Substitutions in a nanobody against a Cytophagales response regulatory domain

This site asks a binder to cover hydrophobic side chains, satisfy exposed backbone groups and accommodate charges of both signs, across a surface made of helices, loops and a strand. The target is a response regulatory domain-containing protein from Cytophagales, and the binder is a nanobody. All structures and effects described here are computed predictions, and real binding may differ.

Target sequence: MADTKTILIAEDSSVILNLTKKILELQNYKIVTAKNGREVLNQVEKQKIDAILMDLNIPIKNGMDCTREIRNHENKEIAGVPIIAVTGNANNYTMEEFKEAGINAYLPKPLDFDMLVQTVKQYVS

Starting nanobody: QVQLVESGGGLVQAGGSLRLSCAASGFTIDNYWARWYRQAPGKEREWVAAIMDDGGRTYYADSVKGRFTISRDNAKNTVYLQMNSLKPEDTAVYYCNVVPLFPTPGSEAYWGQGTQVTVSA

This is the structural model for those sequences.
Amino acid sequence: MADTKTILIAEDSSVILNLTKKILELQNYKIVTAKNGREVLNQVEKQKIDAILMDLNIPIKNGMDCTREIRNHENKEIAGVPIIAVTGNANNYTMEEFKEAGINAYLPKPLDFDMLVQTVKQYVS
Amino acid sequence: QVQLVESGGGLVQAGGSLRLSCAASGFTIDNYWARWYRQAPGKEREWVAAIMDDGGRTYYADSVKGRFTISRDNAKNTVYLQMNSLKPEDTAVYYCNVVPLFPTPGSEAYWGQGTQVTVSA
């Protein structure tokens, strides 16, 4: 088997997380999960992550602050990980705020699973 | 016709430098992240560097940090990779890639055809 890509899903809703995990597992990705911002940061330190699906509204450390912290990481491979933002509150953010934080792409909730699969593939290819 | 074309590859002695260019045509790169990848013979393609759509953030694989610099000139619709202190281990085909910042249905990532870099001992 060629290089299996690992996707970190950061989502505090167990229903959304399990559904998203199932969809991406059908695409032969390895899935790692996090339910809050601290878990996200722990996972990127613990293993190689090829892309992050980051719900911006997760507890402890929100997804925007997690992104900023990742982008400022001393290890440039961790700092450069693709981050795809997911939010139901897109109107709370400007394009410039996404760019300032270092977000690579944005997907609105409710997730369009065809767009999810397409977007992940574009970043982990 | 949408196209990315890499250039600037060649044969260079270890310790030397090369500058790769990736010129886009048929679209503008303004709203794309740009990346460089490389593939050595018998190895999987590996990520090398990335640059944000406006050039504000850059990222590098550990294997090239301090030696390679990614940059872009959106007015010229071109992405660059400055490669310094080259080693035989940098021998590979180098690929340019762009991915949309905010994809919509029909949005696509694009790949160049690659340019060969060969570093002799």

Residues are numbered sequentially along each chain, without an antibody numbering scheme. Each mutant is compared with the parent, meaning the best design so far.

1. The binder bearing p.Arg35Lys is predicted to fall far behind the parent. Arg35, in CDR1, hydrogen-bonds to the backbone of the target's helical Gln122 and Tyr123 and rests against the tyrosine. With lysine, the complex cannot be modelled reliably. The charge is conserved, so the likely loss is the reach and multiple hydrogen-bond donors of the guanidinium group.

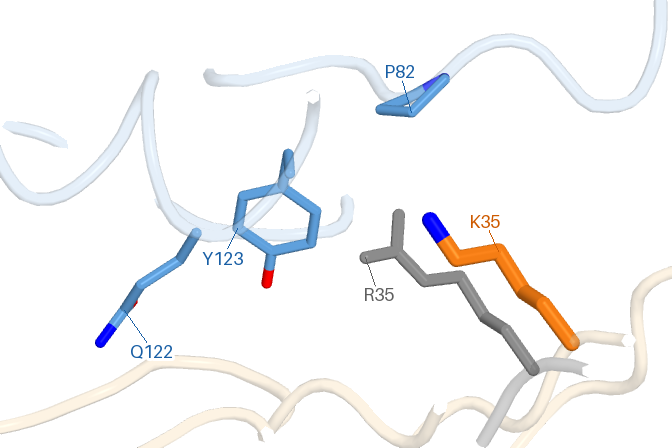
The p.Arg35Lys site near target Pro82, Gln122 and Tyr123, with the old side chain gray, the new one orange and target residues blue. In every panel, a dashed line is a polar contact in that particular model; the text counts only contacts that most of the models share.

2. Against the target, the p.Phe102Leu mutant is expected to perform far worse than the parent. Phe102, in CDR3, lies between the target's helical Met95 and Phe98 and its strand residues Ala105 and Tyr106. The mutant has no dependable binding geometry. Leucine is hydrophobic too, but probably too small to replace a flat ring in this partly aromatic patch.

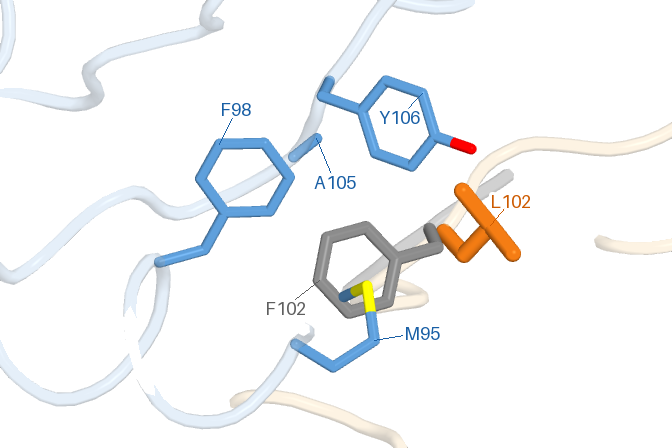
The p.Phe102Leu site with target Met95, Phe98, Ala105 and Tyr106.

3. For p.Arg35Pro, the predicted outcome is a large loss of affinity, and the nanobody's placement becomes uncertain. Proline cannot supply arginine's hydrogen bonds to the backbone of target Gln122 and Tyr123. It may also disturb the nanobody's own backbone, although the lysine result suggests that losing arginine is enough.

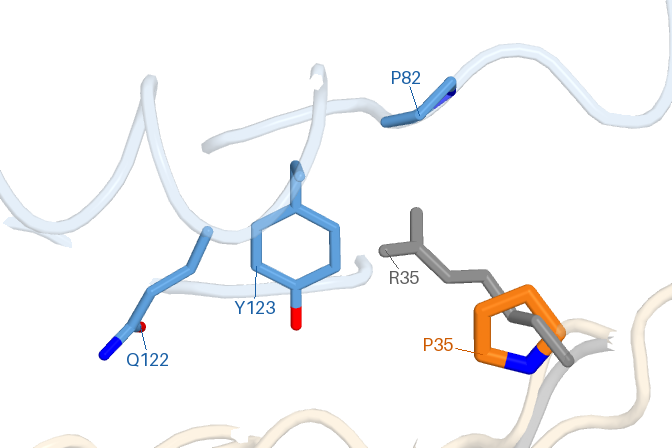
The p.Arg35Pro mutant laid onto the parent's pose, with target Pro82, Gln122 and Tyr123.

4. The interaction made by the p.Pro103Ala mutant is predicted to be much weaker than the parent's. Pro103, in CDR3, sits against target Ala105 and Thr119, and no convincing complex emerges without it. Alanine offers less nonpolar surface and frees the backbone, which may loosen the loop that presents the neighbouring Phe102.

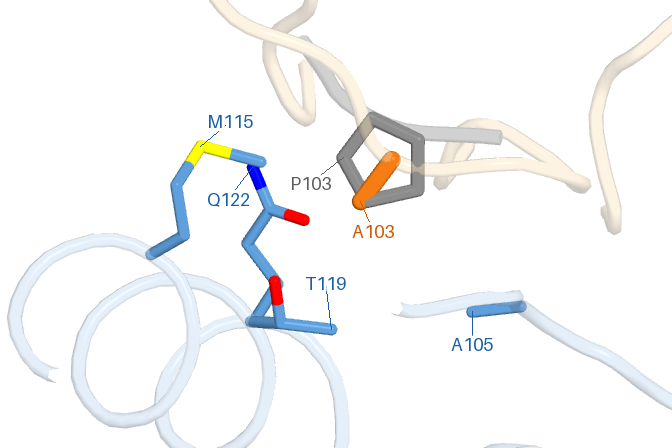
The p.Pro103Ala site with target Ala105, Met115, Thr119 and Gln122.

5. When introduced into this binder, p.Phe102Ile severely impairs predicted binding. The ring's contacts with target Met95, Phe98, Ala105 and Tyr106 give way to an unreliable model. Since leucine and isoleucine fare alike despite their different branching, the patch seems to need the size or aromaticity of phenylalanine.

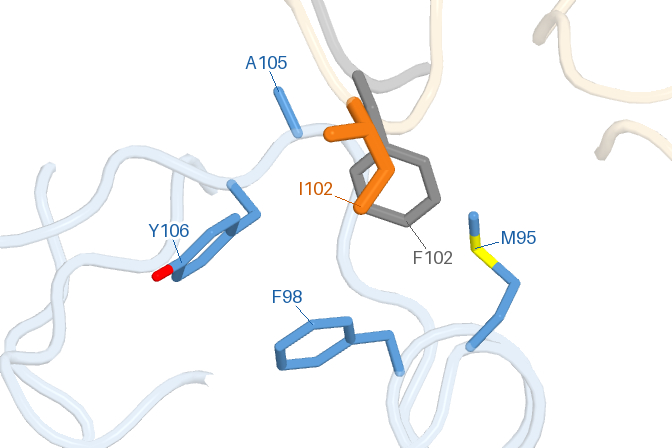
The p.Phe102Ile site with target Met95, Phe98, Ala105 and Tyr106.

6. The binder bearing p.Arg57Lys underperforms the parent by a wide margin in the prediction. Arg57, in CDR2, lies against target Arg71 and Gly102 and hydrogen-bonds to the backbone of target Glu100. The lysine mutant finds no well-defined position. Here too, a shorter amine may be a poor substitute for a guanidinium that engages backbone.

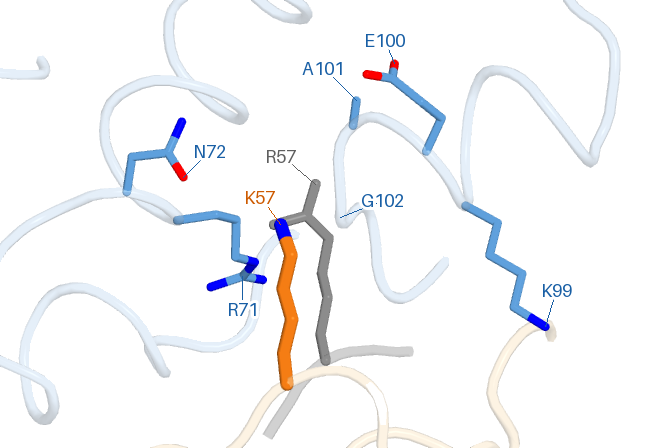
The p.Arg57Lys site with target Arg71, Glu100, Gly102 and their neighbours.

7. Against the target, the p.Met52Thr mutant is expected to perform better than the parent. Met52, in CDR2, leans on target Lys99, whereas threonine makes no consistent target contact. Elsewhere, the binder's Phe102 gains contacts with target Lys99 and Ile103. Its Arg57 and Val99 lose contact with target Gly102 and Gln122 respectively, and its Ser107 loses a backbone hydrogen bond to target Gln118. The benefit looks indirect: a smaller side chain may let CDR3 settle more closely. This mutant becomes the parent.

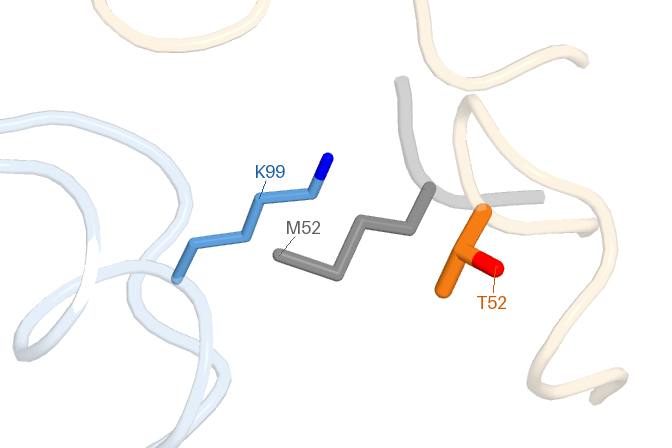
The p.Met52Thr site with target Lys99.

8. For p.Arg35Lys on the Thr52 parent, the prediction is a steep drop in affinity. In this parent Arg35 hydrogen-bonds to the backbone of target Tyr123, and with lysine there is again no trustworthy complex. The change in CDR2 does not appear to relax the need for arginine.

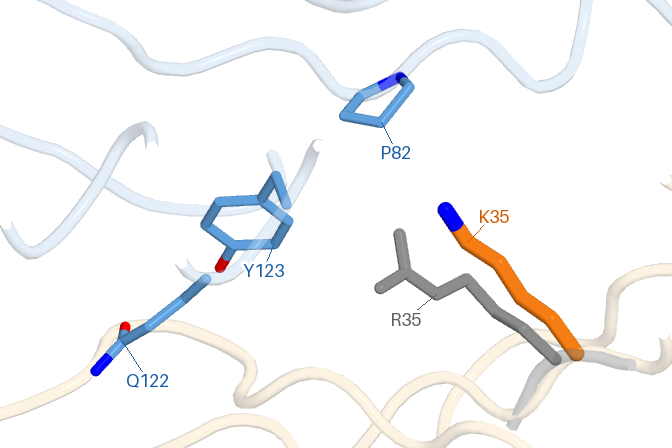
The p.Arg35Lys site in the Thr52 background, with target Pro82, Gln122 and Tyr123.

9. The interaction made by the p.Trp33Thr mutant loses much of the parent's predicted strength. Trp33, in CDR1, covers Asn104 in a target loop, and the threonine mutant cannot be placed with confidence. Removing the broad indole probably leaves a gap, and may also deprive nearby binder loops of support.

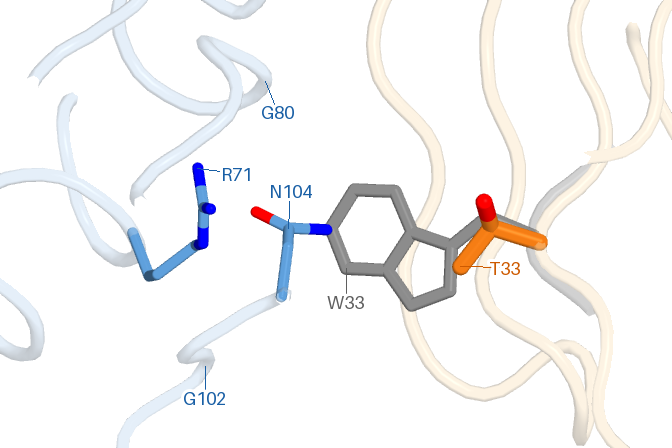
The p.Trp33Thr mutant laid onto the parent's pose, with target Arg71, Gly80, Gly102 and Asn104.

10. When introduced into this binder, p.Pro105Arg greatly improves predicted binding. In the current parent, Pro105 of CDR3 has no persistent contact with the target. Arginine forms a salt bridge with target Asp112 and lies along Met115 in the adjoining helix. A long side chain with a nonpolar stem and a positive tip seems well matched to a methionine beside an acid. This mutant, carrying Thr52 and Arg105, becomes the parent.

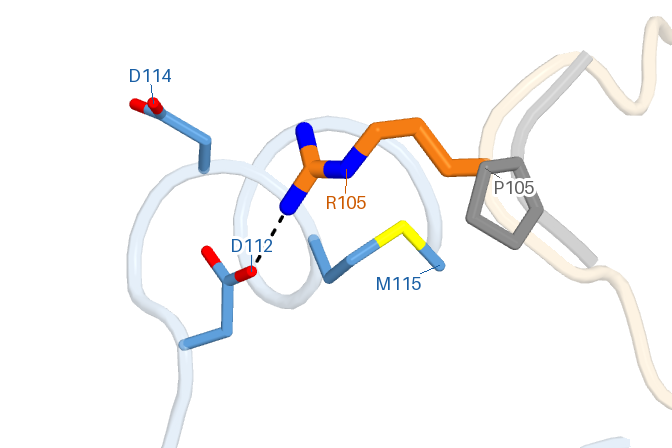
The p.Pro105Arg site with target Asp112, Asp114 and Met115.

11. The binder bearing p.Ala109Leu is predicted to do far worse than the parent. Both alanine and leucine at this CDR3 position touch target Gln122, but in the mutant the binder's Arg35 no longer rests against target Tyr123. The extra bulk gains no new partner and may push the nanobody away from this helix end.

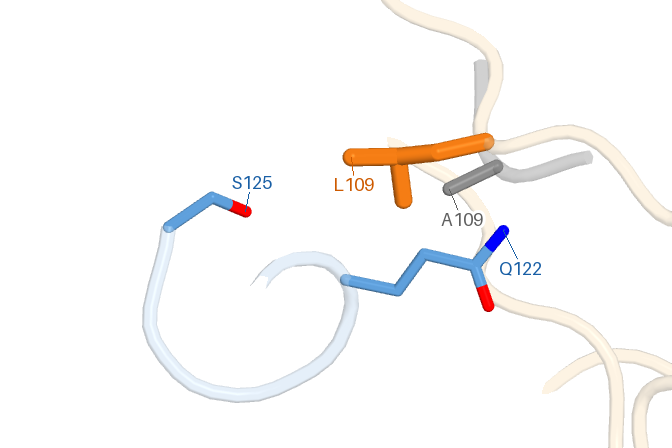
The p.Ala109Leu site with target Gln122 and Ser125.

12. Against the target, p.Arg35Lys on the Thr52 and Arg105 parent performs far worse in the prediction. This time the complex can be inspected: Lys35 only grazes target Pro82 and Tyr123, and the hydrogen bonds to the Gln122 and Tyr123 backbone are gone. The binder's Tyr60 and Asp62 lose their backbone hydrogen bonds with target Glu77, and its Arg105 leaves target Met115. New contacts from binder Arg57, Tyr59 and Pro103, to target Arg71, Lys76 and Tyr123 respectively, do not compensate. Such scattered changes suggest that Arg35 helps set the orientation of the whole nanobody.

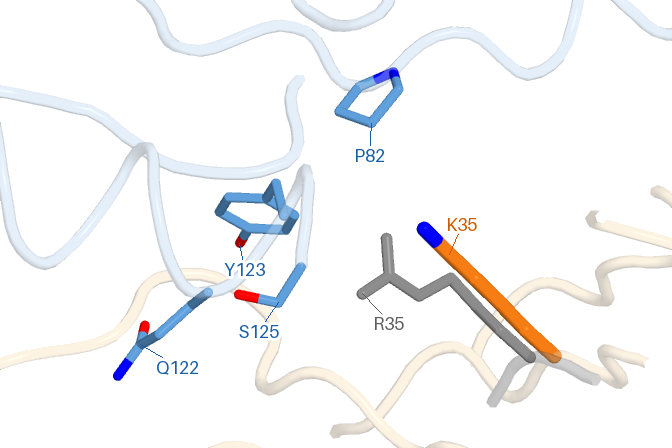
The p.Arg35Lys site in the Thr52 and Arg105 background, with target Pro82, Gln122, Tyr123 and Ser125.

13. For p.Pro100Leu, the predicted outcome is a large fall in affinity. Pro100, in CDR3, sits against target Gln122 and makes a backbone hydrogen bond to target Tyr123. Leucine leaves the binding mode unresolved. A backbone bond could in principle survive the substitution, so lost loop rigidity or added bulk is the more plausible cause.

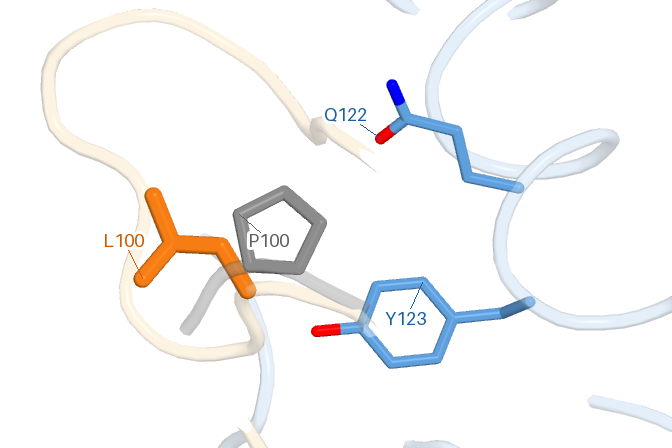
The p.Pro100Leu mutant laid onto the parent's pose, with target Gln122 and Tyr123.

14. The interaction made by the p.Arg105Leu mutant is expected to be much weaker than the parent's. Leucine loses the salt bridge to target Asp112 and does not even hold on to Met115. The binder's Arg35 also loses its packing against target Tyr123, and its Tyr60 and Asp62 lose their backbone bonds with target Glu77. Taken with the proline result, this suggests that arginine's charge and reach matter more here than nonpolar surface alone.

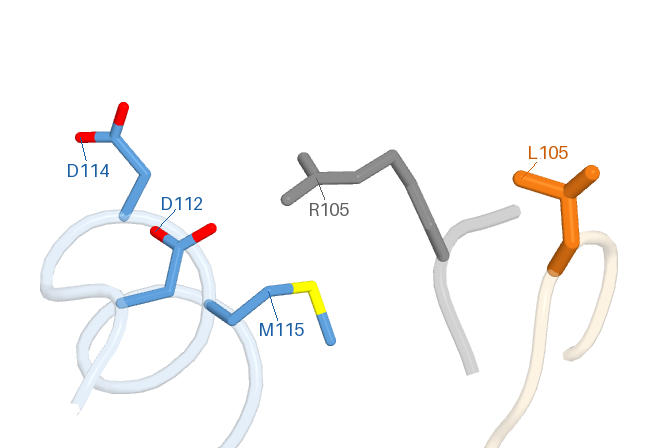
The p.Arg105Leu site with target Asp112, Asp114 and Met115.

15. When introduced into this binder, p.Thr58Lys has essentially no effect on predicted binding. Threonine and lysine at this CDR2 position both only brush target Lys76. The side chain is probably too peripheral for the added like charge to matter, and the parent is retained.

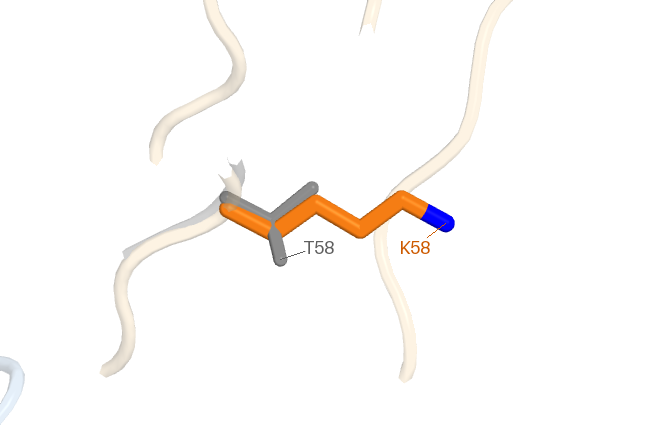
Close-up of p.Thr58Lys, with no target residue near enough to be drawn.

The best design carries p.Met52Thr and p.Pro105Arg. It is predicted to bind far better than the starting nanobody, and its interface is modelled with confidence.

Final nanobody: QVQLVESGGGLVQAGGSLRLSCAASGFTIDNYWARWYRQAPGKEREWVAAITDDGGRTYYADSVKGRFTISRDNAKNTVYLQMNSLKPEDTAVYYCNVVPLFPTRGSEAYWGQGTQVTVSA

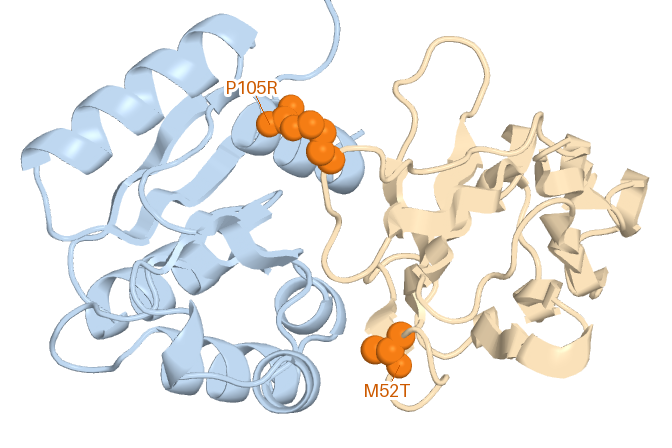
The final complex, with the target pale blue, the binder pale orange and the side chains that differ from the start as orange spheres.

The predictions favor a binder that holds this target at several chemically distinct points. They favor arginine at binder position 35 for the backbone of target Gln122 and Tyr123, and arginine at 105 for target Asp112 and Met115. They favor phenylalanine at 102 against target Met95, Phe98 and Ala105, prolines at 100 and 103 around it, and tryptophan at 33 over target Asn104. Arginine is also preferred to lysine at 57, although that is tested only in the starting design and Arg57 is not among the final contacts. The modelled salt bridge from binder Asp53 to target Lys99 and the backbone bonds to target Glu77 remain untested by substitution.

Smaller side chains are favored at binder positions 52 and 109, threonine over methionine and alanine over leucine, while 58 tolerates lysine. The changes to avoid, on these predictions, are lysine in place of a backbone-binding arginine, smaller residues in place of the aromatics at 33 and 102, replacement of the prolines at 100 and 103, and an uncharged, nonpolar side chain facing target Asp112.